Scientist: The target is a CSN8/PSMD8/EIF3K domain-containing protein from Onygenales: MVSMADIAQVLATTPSPAILLQNLMELEGDVSLTFGNTHMASDTEFLSIYYSSYFLVLLLEDEINEARALTRRLPTSLVAADSTIQSTISLLRAVWNKNHEKIYHILRQTPWPESIKSLVQQYQLHLQNKTFKDISLAYGSIRPSTAAVYLGLDSFVGEDAMSDSADNTSPELVAMFTSKGWEWNAESKLFIPKVTTQAPKATDSGSAVIGRLAAQLRGHGA

The starting minibinder is: GEEEKERVKAELRELVARARASNSVKEMMDLMLQITEVLEGLPILKFRAYRARIVYKKIKAMGVKDPEEMKKLVELFVFWAGLASEEMLNF

Backbone model:
Amino acid sequence: MVSMADIAQVLATTPSPAILLQNLMELEGDVSLTFGNTHMASDTEFLSIYYSSYFLVLLLEDEINEARALTRRLPTSLVAADSTIQSTISLLRAVWNKNHEKIYHILRQTPWPESIKSLVQQYQLHLQNKTFKDISLAYGSIRPSTAAVYLGLDSFVGEDAMSDSADNTSPELVAMFTSKGWEWNAESKLFIPKVTTQAPKATDSGSAVIGRLAAQLRGHGA
Amino acid sequence: GEEEKERVKAELRELVARARASNSVKEMMDLMLQITEVLEGLPILKFRAYRARIVYKKIKAMGVKDPEEMKKLVELFVFWAGLASEEMLNF
């Protein structure tokens, strides 16, 4: 018999997303057998946490196709009734469509249950790290406002950008991205992204920048 | 490749059809094991294979003797393995 205690233990004791995914998959057999026979109103909370964790861990592992497959296995009544599950499905759709603004909106504005907030924060950091690398590989130059949208940092662009100065760039954004190794061209007002290079401690320079950015964003994601 | 995927799909369809048509608990168990092993043979199927192995072990541990009860468990197994319909079989 599976319970909230079982999911709480799996979430609390598992050190990596890959192992957590294995443990959640092992529980799915018990979940299917237990809830295929009986359904009680109190089971909705357990199912909400279990499946939401499962979705988030699949996203953490970049397994989008398997996350879509999971939507086909969900009880219809859970999808219809549970706002957390509805939010995870909307998140999956936003990720699938690469709609960065919607992804960060869902991650930050959804009242996530306390038991899964850590996974939500982990996914946001994972997405930001992956997106930063993707931009560094894909762009020869990028506008600060565009980079901010991709990275969920548009709060640093400033609402006063309604002025005629289309390129009024926040010094904070310039400092963040230059500390990550990007160059700032003040004449063109563009960032020149750099592929991660072998700096004296290349992993340290990238890790330190990402770690500081993550700490700043943790304050936003409360 | 694409030819190997189509051969595996055809094999899975046949094994599922045999498992669904069977009235023998032993034969249904043997077919679910064969399905699991086919899934385990193709890396693109790793999640299906993992789920199939988990469900197979749990069904085996239940020690079901009634063929009608086992038929219901076969349907659970094929659903979990992502083999219940042509839409699910698409990989």

All structures and binding effects here are computed predictions, not experimental findings.

The first mutant combines R51->H and K58->N in binder helix 3. R51 forms a salt bridge with target E66 and lies against target R73, while K58 pairs with target D30 and touches L33. Would it lose grip?

Colleague: Yes, its predicted grip loosens, and no reliable bound arrangement emerges. Losing the salt bridges may be why. The start remains our reference, the best design so far.

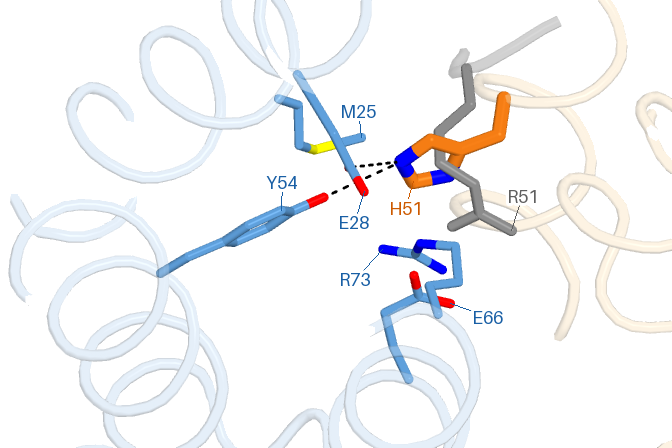
R51->H near target M25, E28, Y54, E66 and R73, with the old side chain gray, the new one orange and target residues blue. Here and below, any dashes link polar atoms that lie close in one sampled model; the text follows the consensus of the predictions, so the two can differ.

Scientist: Binder I54 rests on target E26, and F79, in helix 4, on target R73. After I54->F and F79->G, does the binder attach better?

Colleague: No, it is predicted to attach less well, with its placement uncertain. Phenylalanine may crowd the interface, or glycine may remove packing and loosen the helix.

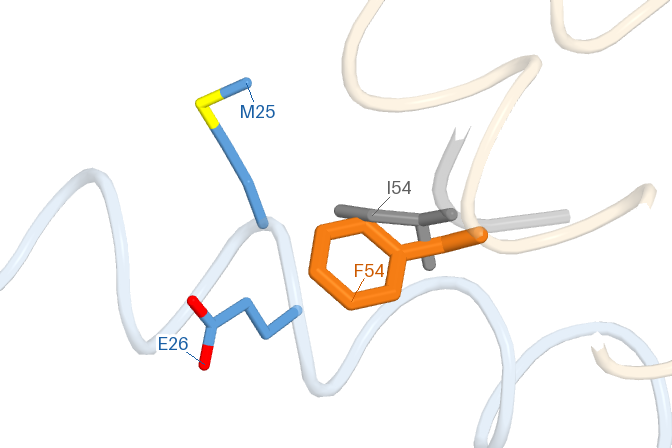
I54->F with target M25 and E26.

Scientist: W80, in binder helix 4, covers target E28, G29 and S32, hydrogen bonding to the serine. Is W80->Q positive, negative or null for affinity?

Colleague: Strongly positive in the prediction, so this becomes the reference. Q80 touches S32, and binder K46 loses its salt bridge to target E63. The contacts don't explain the gain, though tryptophan may be too bulky here.

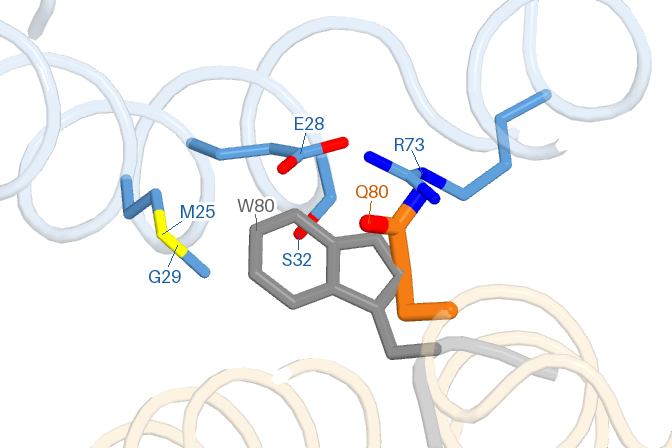
W80->Q with target M25, E28, G29, S32 and R73.

Scientist: M62, in helix 3, just grazes target L33. Is the binder improved by M62->D?

Colleague: It appears not; predicted binding worsens. D62 makes no lasting contact, although binder Q80 gains a hydrogen bond to target S32. A carboxylate probably suits the nearby leucine poorly.

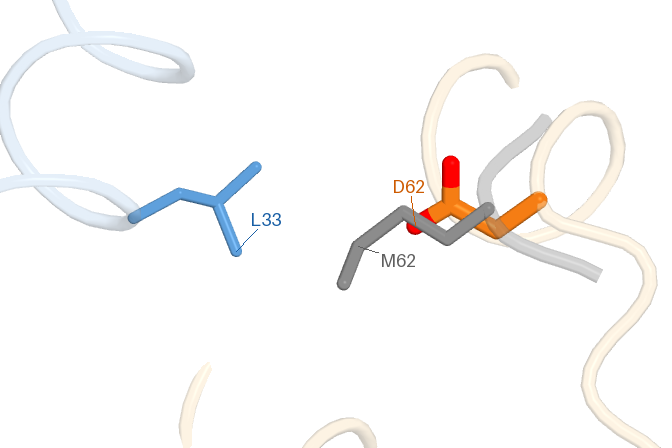
M62->D with target L33.

Scientist: Binder Y50, in helix 3, lies on target M25 and hydrogen bonds to E26, while Q80 touches target S32. Do Y50->K and Q80->N make a weaker or stronger partner?

Colleague: Apparently neither, as modelled, so the reference stands. K50 keeps the M25 contact, binder I54 joins it there, and N80 hydrogen bonds to S32. The swaps could each be neutral, or could cancel.

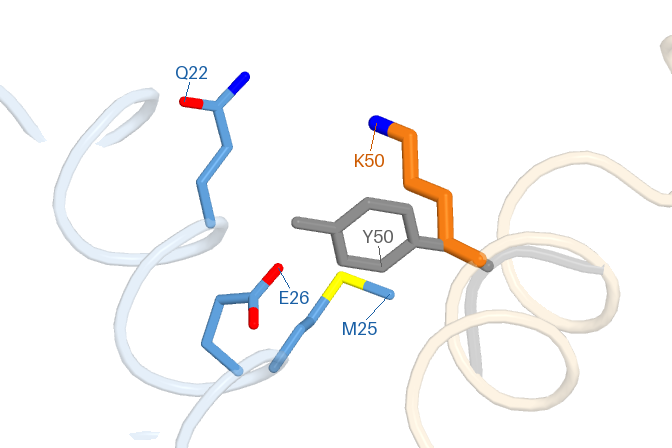
Y50->K with target Q22, M25 and E26.

Scientist: Binder F47, in helix 3, sits against target M25, E63 and E66, and Q80 against target S32. Would a mutant with F47->K and Q80->L lose grip?

Colleague: Yes, its computed grip loosens greatly. K47 keeps those neighbours and adds a salt bridge to E63, while L80 touches target E28 and S32. The bridge may not repay the lost aromatic packing, or leucine may suit its polar surroundings poorly.

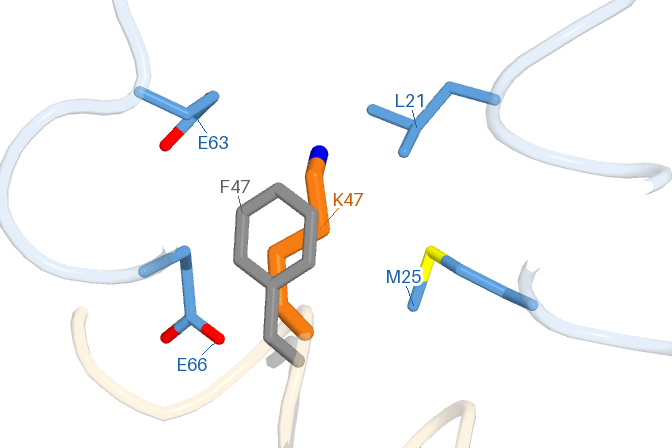
F47->K with target L21, M25, E63 and E66.

Scientist: Y50->K alone replaces the tyrosine that meets target M25 and E26. Does the binder attach better?

Colleague: Yes, it is predicted to, and this becomes the reference. The E26 hydrogen bond goes, but K50 and binder I54 both contact M25. Positive charge plausibly suits this acidic area. The result also suggests that Q80->N offsets the benefit in the earlier pair.

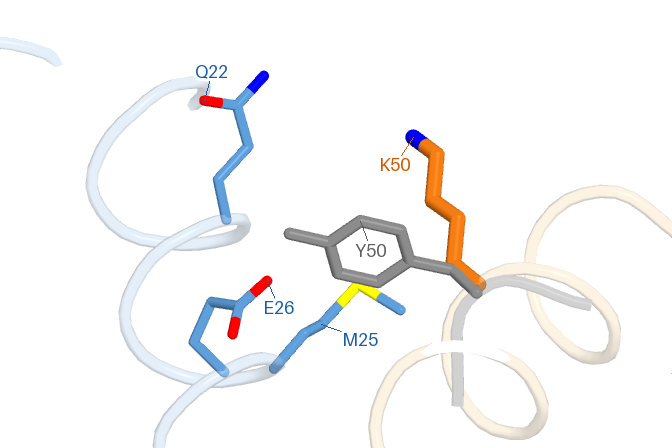
Y50->K with target Q22, M25 and E26.

Scientist: Binder R51 pairs with target E66 beside R73, and M62 contacts target L33. How do R51->K and M62->L together rate for affinity?

Colleague: Very negative, by prediction. K51 touches target M25 and loses the E66 bridge while staying near the like-charged R73. L62 has no stable contact, and binder K58 no longer presses on target D30, though Q80 hydrogen bonds to target S32. Lysine may lack arginine's reach, but either swap could contribute.

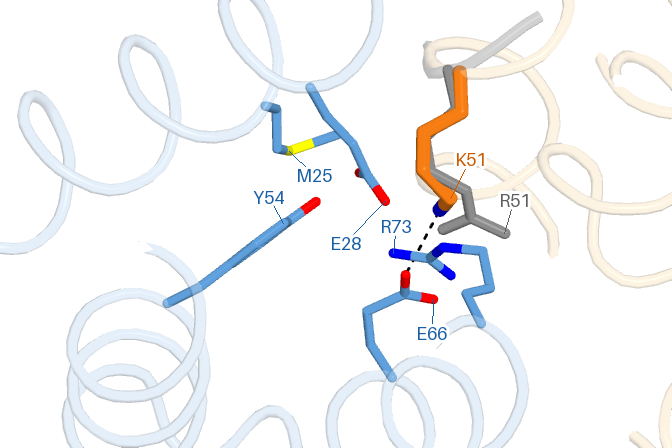
R51->K with target M25, E28, Y54, E66 and R73.

Scientist: F79 leans on target R73. Does F79->L improve the binder?

Colleague: It appears not; modelled binding is about the same, and F79 stays. Leucine also rests on R73, so an aromatic ring seems unnecessary.

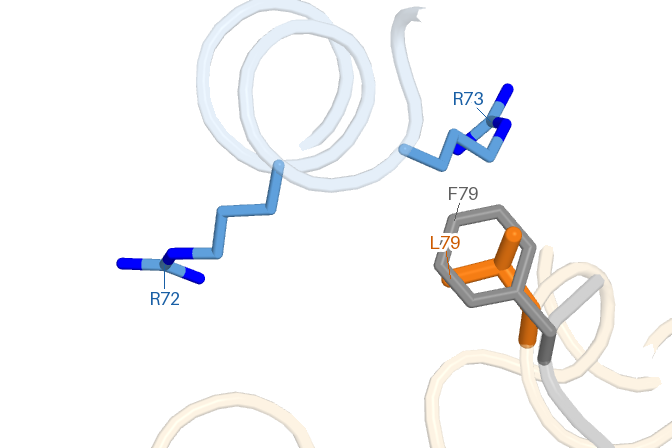
F79->L with target R72 and R73.

Scientist: In the reference, Q80 lies against target E28 and S32. Is the Q80->S mutant a weaker or stronger partner?

Colleague: Weaker, the prediction says. Serine hydrogen bonds to S32 but gives up the packing. Like asparagine, it is probably too short to fill the space.

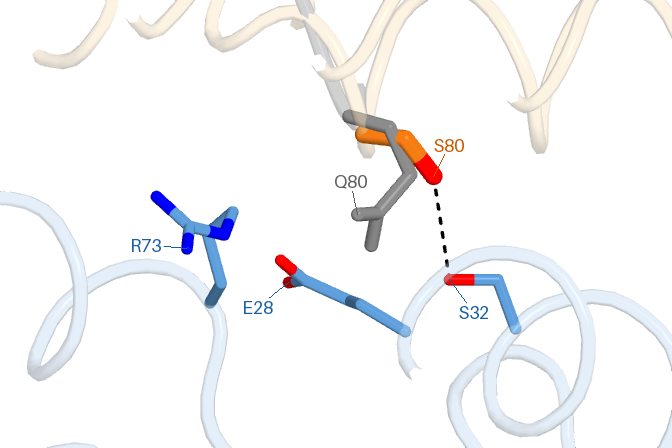
Q80->S with target E28, S32 and R73.

Scientist: R51->H alone replaces the arginine that meets target E66 and R73. Would the binder lose grip?

Colleague: Yes, its expected grip loosens sharply, leaving no dependable picture of the complex. Histidine is shorter and mostly uncharged, so it probably cannot sustain the E66 bridge.

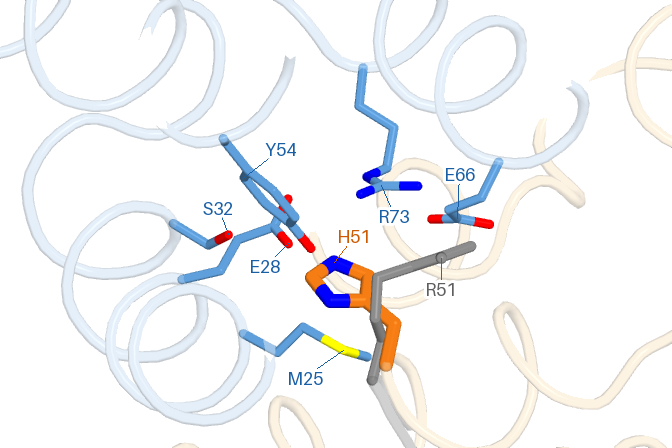
R51->H with target M25, E28, S32, Y54, E66 and R73.

Scientist: V55, in helix 3, only brushes target S32. After V55->N, does the binder attach better?

Colleague: No, it is predicted to attach about as before, so V55 stays. N55 skims target G29. Binder K58 trades packing on target G29 and L33 for a hydrogen bond to the E26 backbone. At target S32, binder Q80 gains a hydrogen bond and L76 loses contact. These shifts may balance out.

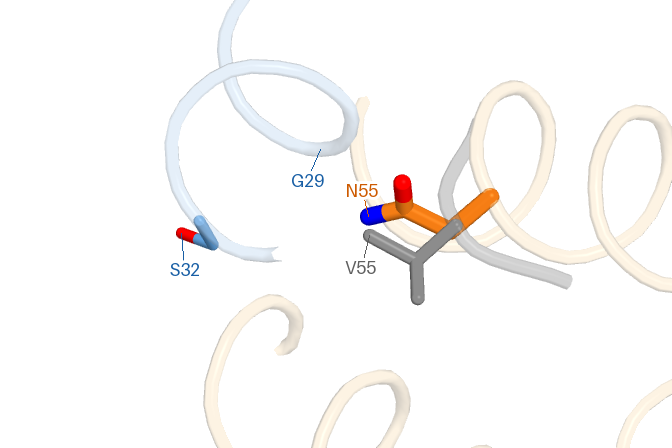
V55->N with target G29 and S32.

Scientist: In binder helix 4, L76 contacts target S32 and L33, and F79 contacts target R73. Rate L76->P with F79->Y for affinity.

Colleague: Strongly negative, as computed, with no trustworthy binding position. Proline likely disrupts the helix, although the tyrosine's share cannot be separated.

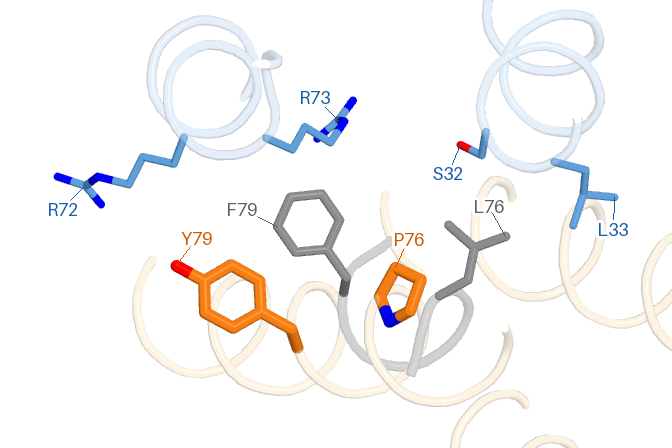
L76->P and F79->Y with target S32, L33, R72 and R73.

Scientist: R51 bridges to target E66 and lies along R73. Is the binder improved by R51->L?

Colleague: It appears not; predicted binding is far worse. Leucine touches target E28 and R73 and removes the like-charge pairing, but cannot bridge to E66. That bridge seems to be what lysine, histidine and leucine all fail to supply.

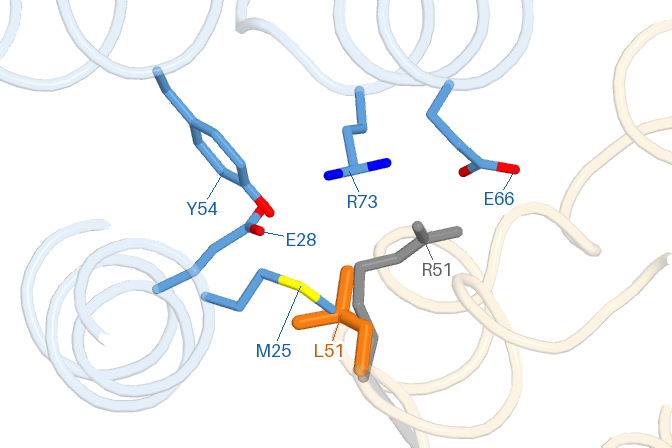
R51->L with target M25, E28, Y54, E66 and R73.

Scientist: Binder K50 touches target M25, and Q80 touches target E28 and S32. Do K50->F and Q80->N give a weaker or stronger partner?

Colleague: Weaker, as modelled. F50 spreads over target Q22, M25 and E26, but binder I54 loses M25, and N80 exchanges packing for a hydrogen bond to S32. Both the lost charge and the shorter amide may matter.

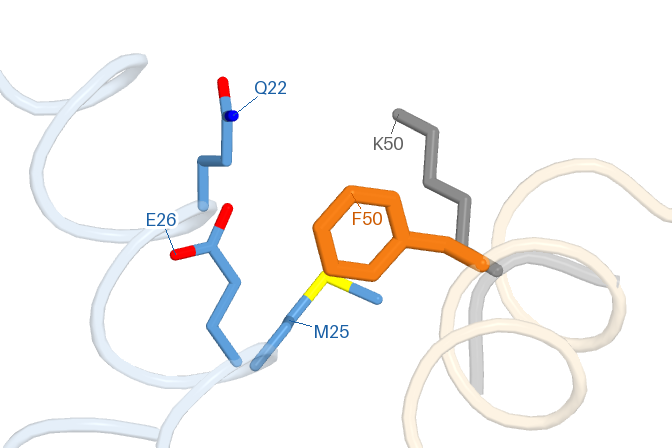
K50->F with target Q22, M25 and E26.

Scientist: Binder K57, in helix 3, has no persistent target contact, while L76 rests on target S32 and L33. Would a mutant with K57->R and L76->I lose grip?

Colleague: No, its predicted grip tightens, and both swaps are kept. R57 forms a salt bridge with target E26, which binder K58 now also touches and pairs with. I76 retains the leucine's contacts. The added charge pairing is a plausible cause, but neither swap is tested alone.

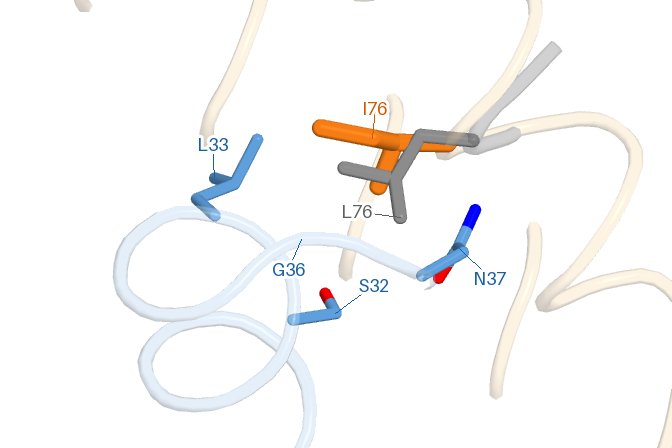
L76->I with target S32, L33, G36 and N37.

Scientist: Which design ranks best overall?

Colleague: This last one, carrying Y50->K, K57->R, L76->I and W80->Q. It is predicted to bind far better than the start, with a confidently modelled interface.

Its sequence is: GEEEKERVKAELRELVARARASNSVKEMMDLMLQITEVLEGLPILKFRAKRARIVYRKIKAMGVKDPEEMKKLVEIFVFQAGLASEEMLNF

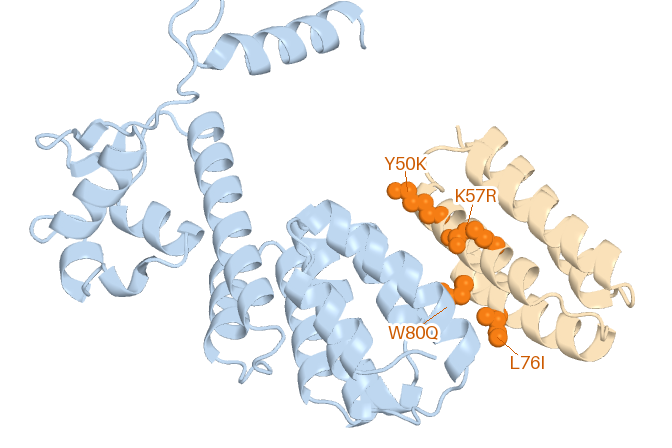
The final complex, with the target pale blue, the binder pale orange and side chains that differ from the start as orange spheres.

Scientist: What does this target want from a binder?

Colleague: The predictions favor positive side chains along binder helix 3, facing the target's acidic residues. Arginine at 51, paired with target E66, is the clearest preference. Binder R57 and K58 pair with target E26, K58 also reaches target D30, and lysine beats tyrosine at 50. Nonpolar packing accompanies these charges, with binder F47 and I54 on target M25, and binder M62 and I76 on target L33.

On helix 4, they favor glutamine at 80 over bulky tryptophan or shorter polar residues, and accept phenylalanine or leucine at 79 against target R73. They argue against replacing R51 or putting aspartate at 62. Lysine at 47, proline at 76 and glycine at 79 also look risky, though only paired swaps support that. An added hydrogen bond or salt bridge does not by itself ensure better predicted binding.